The starting design is a 74-residue minibinder that rests its second helix against an acidic patch on its target, an MmcQ/YjbR family DNA-binding protein from Actinomycetes. All structures and binding changes described here are predictions from a computational model, not experimental observations.

Target sequence: MTEGATPTWSADADAHAQKCLRRVRGICLPFPGAAEKVSHGSPTFYTRKVFAVFGGSLKGDHDAPVARNALLFLPDESEREALVQDDCFFVPAYLGPAGWLGLSFHRVGDVDRVDWDEVAELVEMSYRLTAPVTLIRELDGQAGSTRGR

Starting binder sequence: SAALAKLQAQLQKKGPAVQAVILRQARRIQRLIASGRLSEEYQREAFAEFRARLEKNGIFLTEEEVEAVLRAPQ

This is the structural model for those sequences.
């Protein structure tokens, strides 16, 4: 067992991050055409384009625990300004200049203290901004196509 | 409720970004309470954090009013 970067990356933090990754996978992979790869050490979810990344870094601190256990996503431009004022969100290195934000899971310490409905909403927003129109149509069909809808 | 109305009256005087961040935090806490998975200690921490954010933005509620807002059904 290796202590992570000071002050807070520990075996418990790593276990928490793995639980968060499982939840993020469960949210991302059911989207039409979604696949997973590892890009620059991070689980990355994509169709034609990347729509979510698990884990990132801060400029000048690539080992920051707050970014290491996080969802990276592309917000609607109209929502970005409000989201950055919420302390749960941060501007990640590399993807930040392209408009991406991170939602940190690190400080809550327990997977059950994360609002996973909020996470799903943010992933869907990012997916809709990045995916090809044909996949978005498929998604819309799934949401409204169950019998009795 | 009287507490929600008091919050809304003060909140409507703030800019849209402040309104959005406060309402997002409130909704997050409400959803987590509804889940039934939070200890009483963690709920009190969340209430204190929410109240501190309100005060930082010039919005003043008592501890009881914060609890009433955050425990209210939607």
């Amino acid at each position: 067992m290796t202590e992570g970067a000071t002050p807070t990356w520990s075996a418990d933090a790593d276990a928490h991050a793995q639980k968060c990754l499982r939840r993020v996978r469960g949210i991302c992979l059911p989207f039409p055409g979604a696949a997973e790869k590892v890009s620059h050490g991070s689980p990355t979810f994509y169709t034609r384009k990347v729509f979510a990344v698990f884990g990132g870094s801060l400029k000048g601190d690539h080992d920051a625990p707050v970014a290491r256990n996080a969802l990276l996503f592309l917000p609607d431009e109209s929502e970005r300004e409000a989201l950055v004022q919420d302390d749960c969100f941060f501007v990640p290195a590399y993807l930040g200049p392209a408009g991406w934000l991170g939602l940190s899971f690190h400080r809550v310490g327990d997977v059950d203290r994360v609002d996973w409905d909020e996470v799903a909403e943010l992933v869907e927003m990012s997916y809709r901004l990045t995916a090809p129109v044909t996949l978005i149509r498929e998604l819309d069909g799934q949401a409204g196509s169950t019998r009795g809808r | 409720s009287a507490a929600l109305a008091k919050l809304q009256a003060q909140l409507q005087k703030k800019g849209p970004a402040v309104q959005a961040v406060i309402l997002r935090q409130a909704r997050r806490i409400q959803r987590l309470i509804a889940s039934g998975r939070l200890s009483e200690e963690y709920q009190r921490e969340a209430f204190a954090e929410f109240r501190a954010r309100l005060e930082k933005n010039g919005i003043f509620l008592t501890e009881e009013e914060v609890e009433a807002v955050l425990r209210a059904p939607q």

From helix 2, the binder's Arg24 forms a salt bridge with target Glu118, Arg28 with Asp86 and Glu118, and Arg31 with Asp115 and Glu121. Binder Val21 lies against target Gln85 and Asp86, while binder Leu32, Leu38 and Tyr42 gather around target Arg113. Further salt bridges join the binder's loop residue Arg37 to target Asp112, and its helix 3 residue Arg53 to target Asp87. Each variant is made from, and compared with, the best design so far, called the incumbent.

The first variant, Tyr42Gln in helix 3, is expected to hurt binding. The tyrosine leans on target Arg113, and with glutamine the binder has no reliable placement. Aromatic rings make good partners for arginine, so losing the ring is a plausible cause.

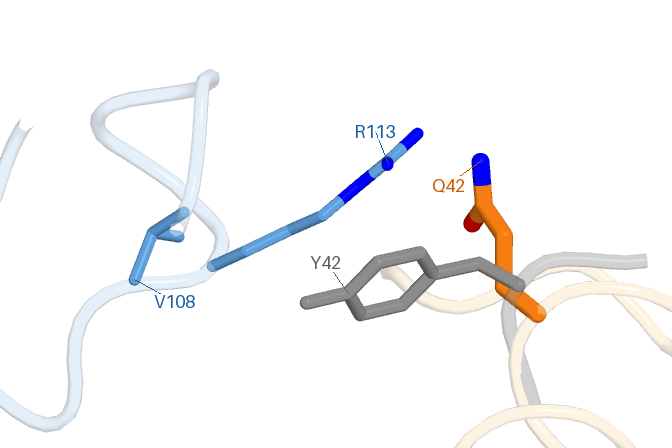
Tyr42Gln is shown near target Val108 and Arg113, with the old side chain in gray, the new one in orange and target residues in blue. In every panel, a dashed line is a polar contact in that particular model; the discussion ignores those that don't recur across predictions.

Arg37Lys, in the loop, is expected to help greatly, and this variant becomes the incumbent. Lysine keeps the contact and salt bridge with target Asp112, although it sits near the like charge of target Arg23. Elsewhere, binder Arg53 gains a hydrogen bond to the backbone of target Gln85. These modest shifts do not readily explain so large a gain.

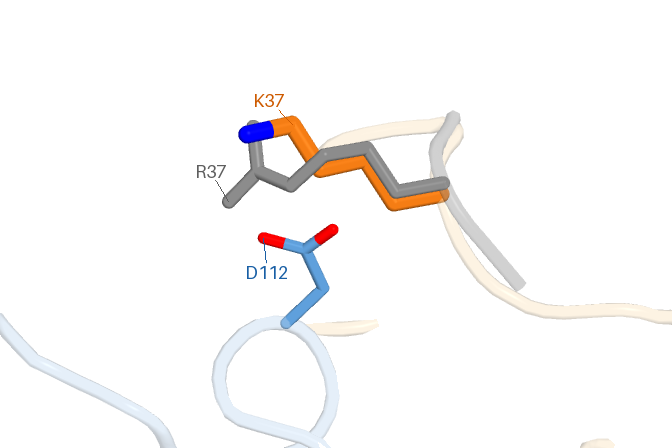
Arg37Lys is shown beside target Asp112.

Together, Ala20Arg, Arg28Trp and Glu49Trp are expected to hurt badly. In the incumbent, Ala20 only grazes target Ala82 and Glu49 has no lasting contact, whereas Arg28 pairs with target Asp86 and Glu118. The variant finds no convincing fit. Exchanging that arginine for a bulky neutral ring is the natural suspect, but the mutations cannot be judged separately.

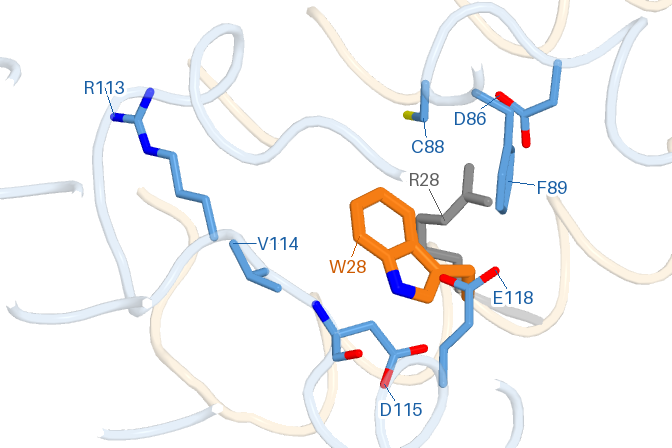
Arg28Trp is overlaid on the earlier design's pose, near target Asp86, Asp115 and Glu118.

Tyr42Trp is expected to help, and it joins Lys37 in the incumbent. Like the tyrosine, the tryptophan lies against target Arg113. Its broader ring probably covers the arginine better, a reading that also fits the poorer result with glutamine, which has no ring at all.

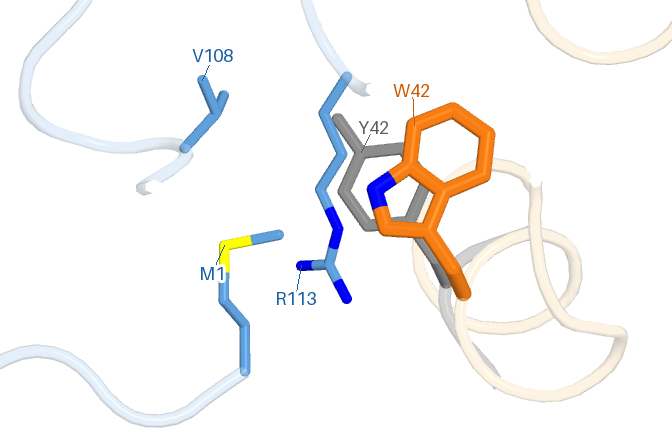
Tyr42Trp appears with target Met1, Val108 and Arg113.

Back on helix 2, Arg31Gln is expected to hurt severely. The arginine touches target Asp115 and Asp117 and forms salt bridges with Asp115 and Glu121; without it, the binder's position becomes uncertain. Glutamine can donate hydrogen bonds, but it probably lacks the charge and reach that this cluster of acids calls for.

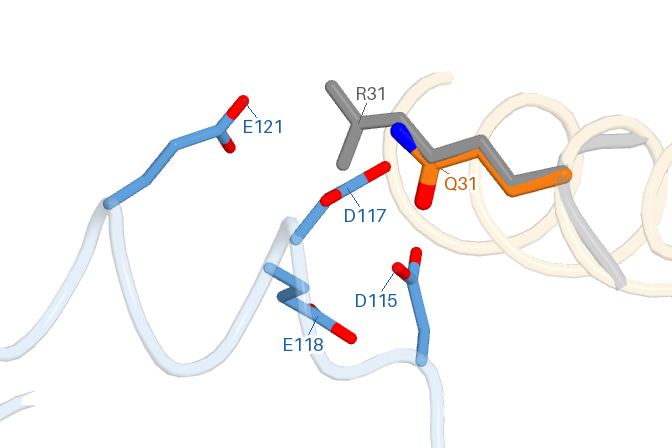
Arg31Gln is overlaid on the earlier design's pose, among target Asp115, Asp117, Glu118 and Glu121.

The neighboring mutation Leu32His is expected to hurt a great deal. Leucine nestles against target Arg113 and Asp115, and the histidine variant cannot be placed with confidence. Even charged residues offer nonpolar surface along their carbon atoms, and leucine may fit that surface better than a rigid, polar ring.

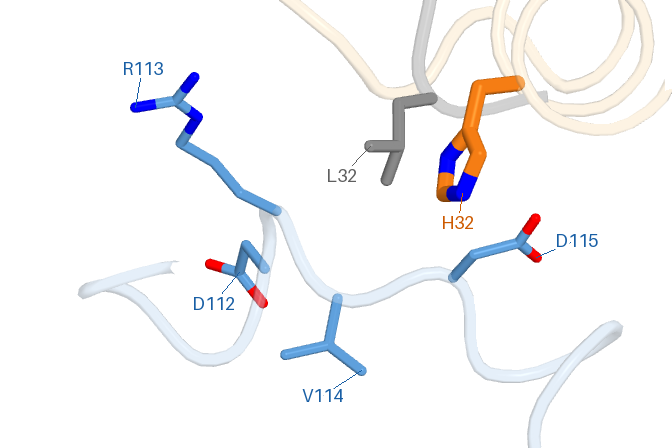
Leu32His is shown with target Asp112, Arg113, Val114 and Asp115.

A variant combining Ala17Val, Val21Ile and Leu32His is expected to hurt sharply. Before the change, Ala17 meets target Glu81 and Ala82, Val21 meets Gln85 and Asp86, and Leu32 meets Arg113 and Asp115. Afterward, no dependable arrangement emerges. Leu32His alone carries a large penalty, so this result says little about the other two mutations.

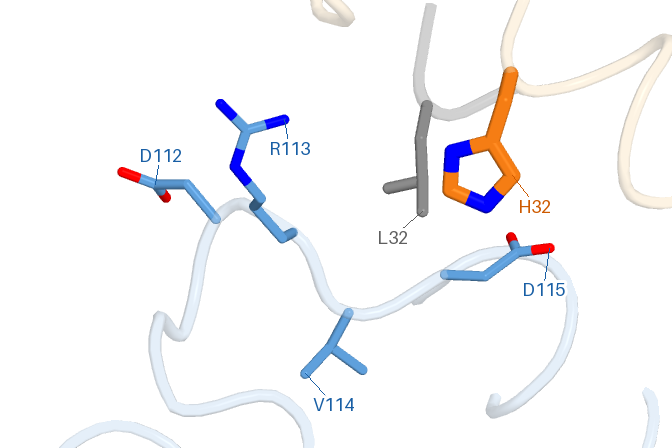
Leu32His, as part of the combined variant, appears beside target Asp112, Arg113, Val114 and Asp115.

On its own, Ala17Lys is expected to hurt. Where alanine touches target Glu81 and Ala82, lysine touches Glu81 and Gln85 and makes a salt bridge with Glu81. A close approach of like charges, binder Glu49 and target Asp87, also disappears. Both changes look favorable, so the contacts leave the result largely unexplained, although losing touch with Ala82 may matter.

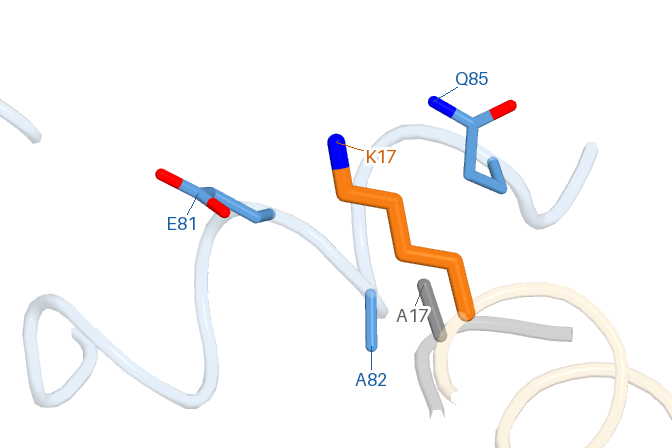
Ala17Lys is shown near target Glu81, Ala82 and Gln85.

With Arg24Lys, the change is expected to hurt considerably. The incumbent's arginine spans target Glu79 and Glu118 while lying against Leu83, and the lysine variant has no well-defined position. Since the charge is unchanged, the likely difference is arginine's longer reach and forked guanidinium group, which can engage acids on either side.

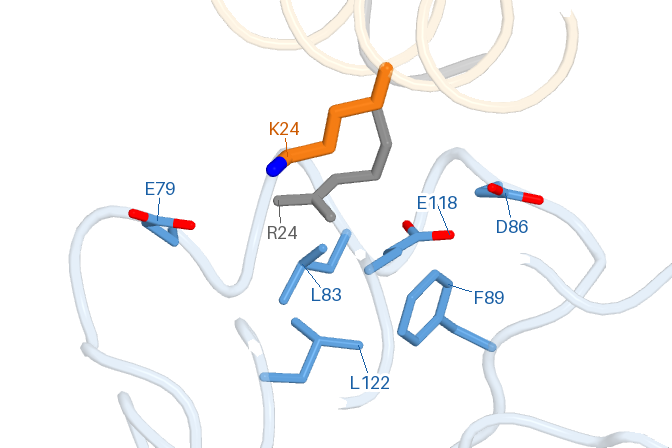
Arg24Lys appears among target residues including Glu79, Leu83 and Glu118.

In helix 3, Arg53Lys is expected to make little difference, so the incumbent keeps Arg53. A salt bridge with target Asp87 gives way to a hydrogen bond with the backbone of target Gln85, perhaps an even trade. Arginine-to-lysine swaps thus give different answers at positions 24, 37 and 53: whether a mutation is conservative depends on its surroundings.

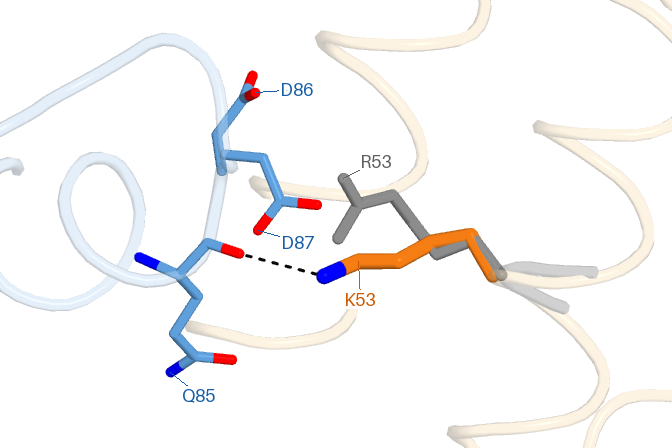
Arg53Lys is shown beside target Gln85, Asp86 and Asp87.

Made together on helix 2, Ala17Ile, Val21Ala and Gln25Ile are expected to help, and all three pass into the incumbent. Ile17 retains target Glu81 and Ala82 and also reaches Gln85. Ala21 stays against Gln85 but gives up Asp86, which is now met by Ile25, where glutamine had no persistent contact. Binder Glu49 also ceases to sit close to target Asp87. Larger nonpolar side chains flanking a small one may follow this surface better, though no single mutation can take the credit.

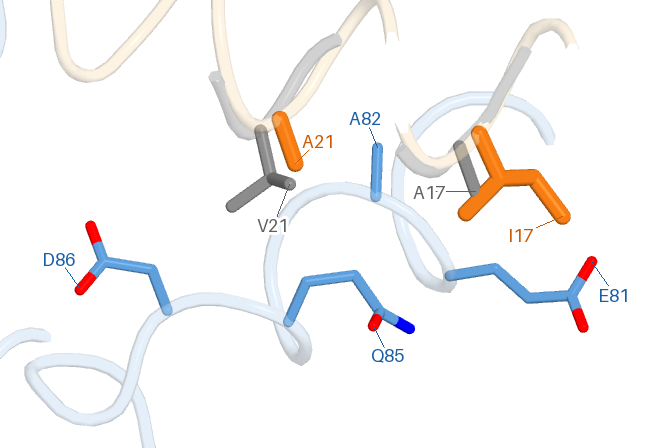
Ala17Ile and Val21Ala appear with target Glu81, Ala82, Gln85 and Asp86.

Arg28Tyr is expected to hurt greatly. Arginine links target Asp86 and Glu118 through salt bridges and rests against Asp115, while tyrosine leaves the complex without a trustworthy structure. This single mutation supports the suspicion raised by the variant containing Arg28Trp, that a neutral ring is a poor substitute for positive charge among these acids.

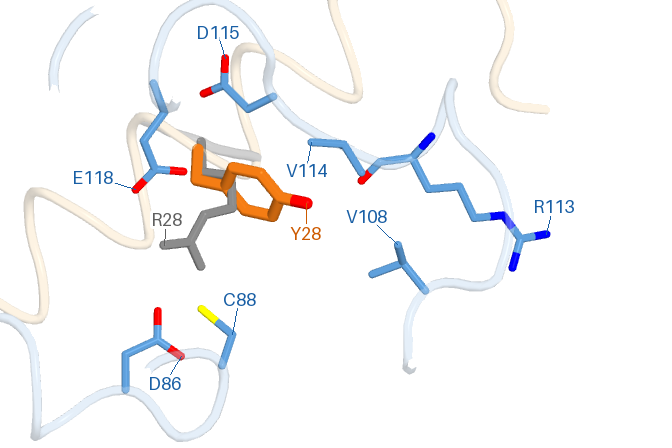
Arg28Tyr is overlaid on the earlier design's pose, near target Asp86, Asp115 and Glu118.

The loop mutation Leu38Tyr is expected to hurt substantially. Leucine only brushes target Asp112 and Arg113, whereas tyrosine presses against Arg113 and hydrogen-bonds to its backbone. Elsewhere, binder Ala21 gains contact with target Ala82, and binder Lys37 is no longer near target Arg23. However, binder Leu32 loses target Arg113, and binder Ile17 loses target Gln85. The larger ring may shift the whole binder, buying local contacts at the cost of more valuable ones.

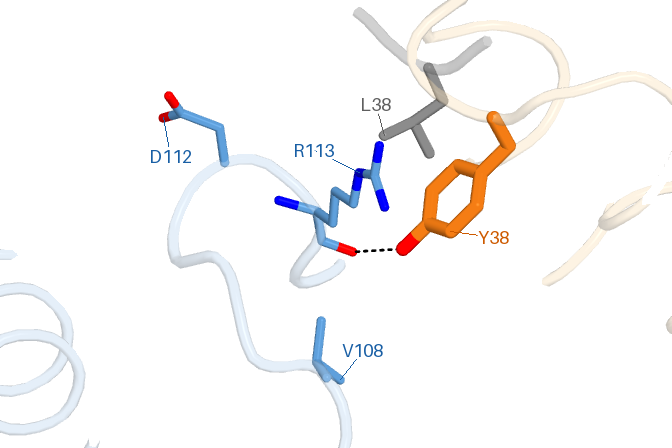
Leu38Tyr is shown with target Val108, Asp112 and Arg113.

Combining Arg24Leu, Trp42Glu and Arg53Lys is expected to hurt severely, and the variant settles into no clear orientation. Leucine cannot reproduce Arg24's salt bridges with target Glu79 and Glu118, and glutamate removes the ring lying on target Arg113, despite offering an opposite charge. Either could be responsible. Arg53Lys seems less likely, since it was neutral earlier and Arg53 now only skims target Gln85, Asp86 and Asp87.

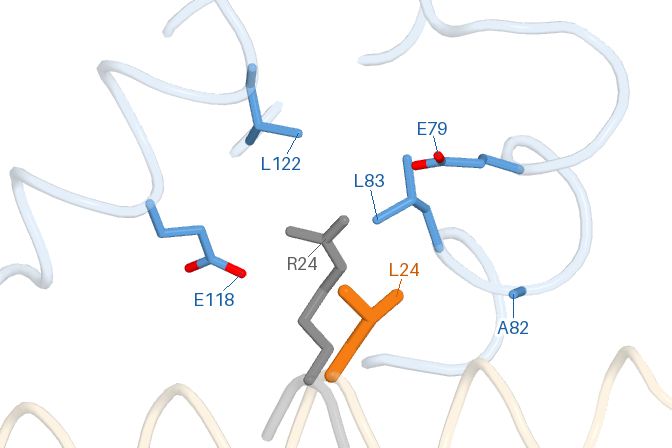
Arg24Leu appears near target Glu79, Ala82, Leu83, Glu118 and Leu122.

As a group, Arg27Ala, Leu32Glu and Lys37Met are expected to hurt badly. In the incumbent, Arg27 lightly touches target Asp115, Leu32 sits against Arg113 and Asp115, and Lys37 pairs with Asp112. The variant yields no credible complex. Removing two positive charges and adding a negative one probably suits this acidic surface poorly, but each mutation's share is unknown.

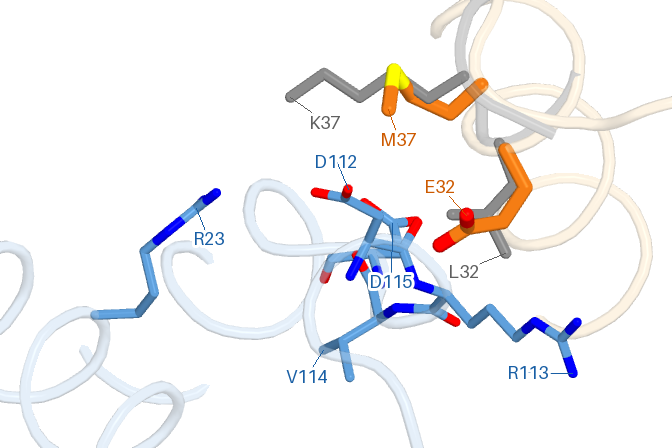
Leu32Glu and Lys37Met are overlaid on the earlier design's pose, near target Arg23, Asp112, Arg113 and Asp115.

Ala21Gln is expected to hurt a great deal. Alanine sits against target Gln85, and with glutamine the model is unsure where the binder belongs. A long polar side chain may simply lack room here, between the binder's Ile17 and Ile25 and the target surface.

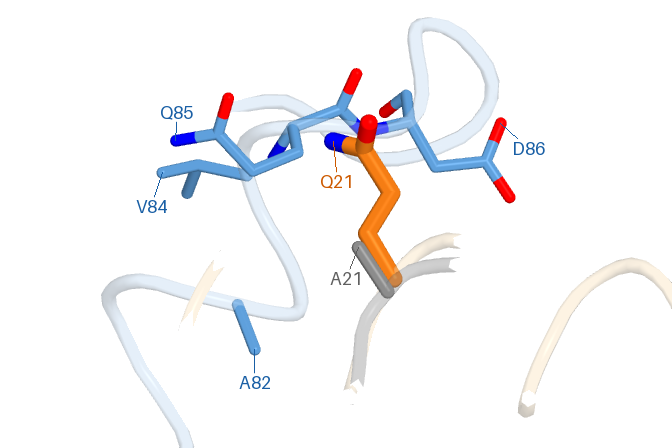
Ala21Gln is overlaid on the earlier design's pose, beside target Ala82, Val84, Gln85 and Asp86.

Farther along helix 2, Arg27Asn is expected to hurt. The arginine makes only glancing contact with target Asp115, and asparagine makes none that lasts. One helical turn away, however, binder Arg31 loses its contact with target Asp117 and its salt bridge with Glu121. Arg27 may therefore contribute indirectly, by positioning its neighbor or adding positive charge near the acids.

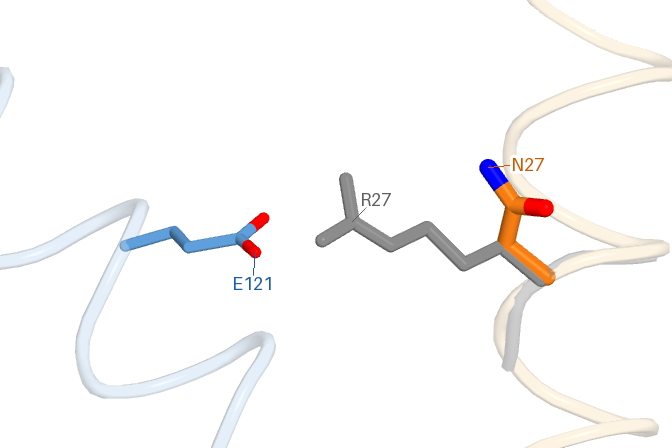
Arg27Asn is shown with target Glu121.

The best design overall carries Ala17Ile, Val21Ala, Gln25Ile, Arg37Lys and Tyr42Trp. Its interface is modelled with confidence, and it is predicted to bind far better than the starting design.

Final binder sequence: SAALAKLQAQLQKKGPIVQAAILRIARRIQRLIASGKLSEEWQREAFAEFRARLEKNGIFLTEEEVEAVLRAPQ

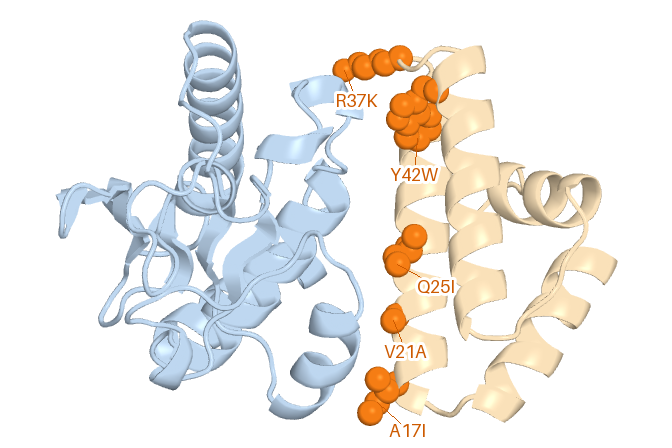
The whole final complex is shown with the target in pale blue, the binder in pale orange and the side chains that differ from the start as orange spheres.

Against this target, the predictions favor a helix presenting arginines at binder positions 24, 28 and 31 to the target's Glu79, Asp86, Asp115, Glu118 and Glu121, with another arginine in support at position 27. Toward the start of that helix, they favor the combination of isoleucines at 17 and 25 around an alanine at 21, covering target Glu81, Ala82, Gln85 and Asp86. Around target Arg113, they favor leucine at binder position 32 and a broad aromatic ring at 42, with lysine at 37 pairing with target Asp112. Binder position 53 appears to accept either arginine or lysine.

The predictions argue against replacing the central arginines, even with lysine at 24, and against glutamine at 21 or 42, histidine at 32 and tyrosine at 38. They also caution against judging a mutation by one attractive contact: lysine at 17 adds a salt bridge and tyrosine at 38 adds a hydrogen bond, yet both are expected to weaken binding.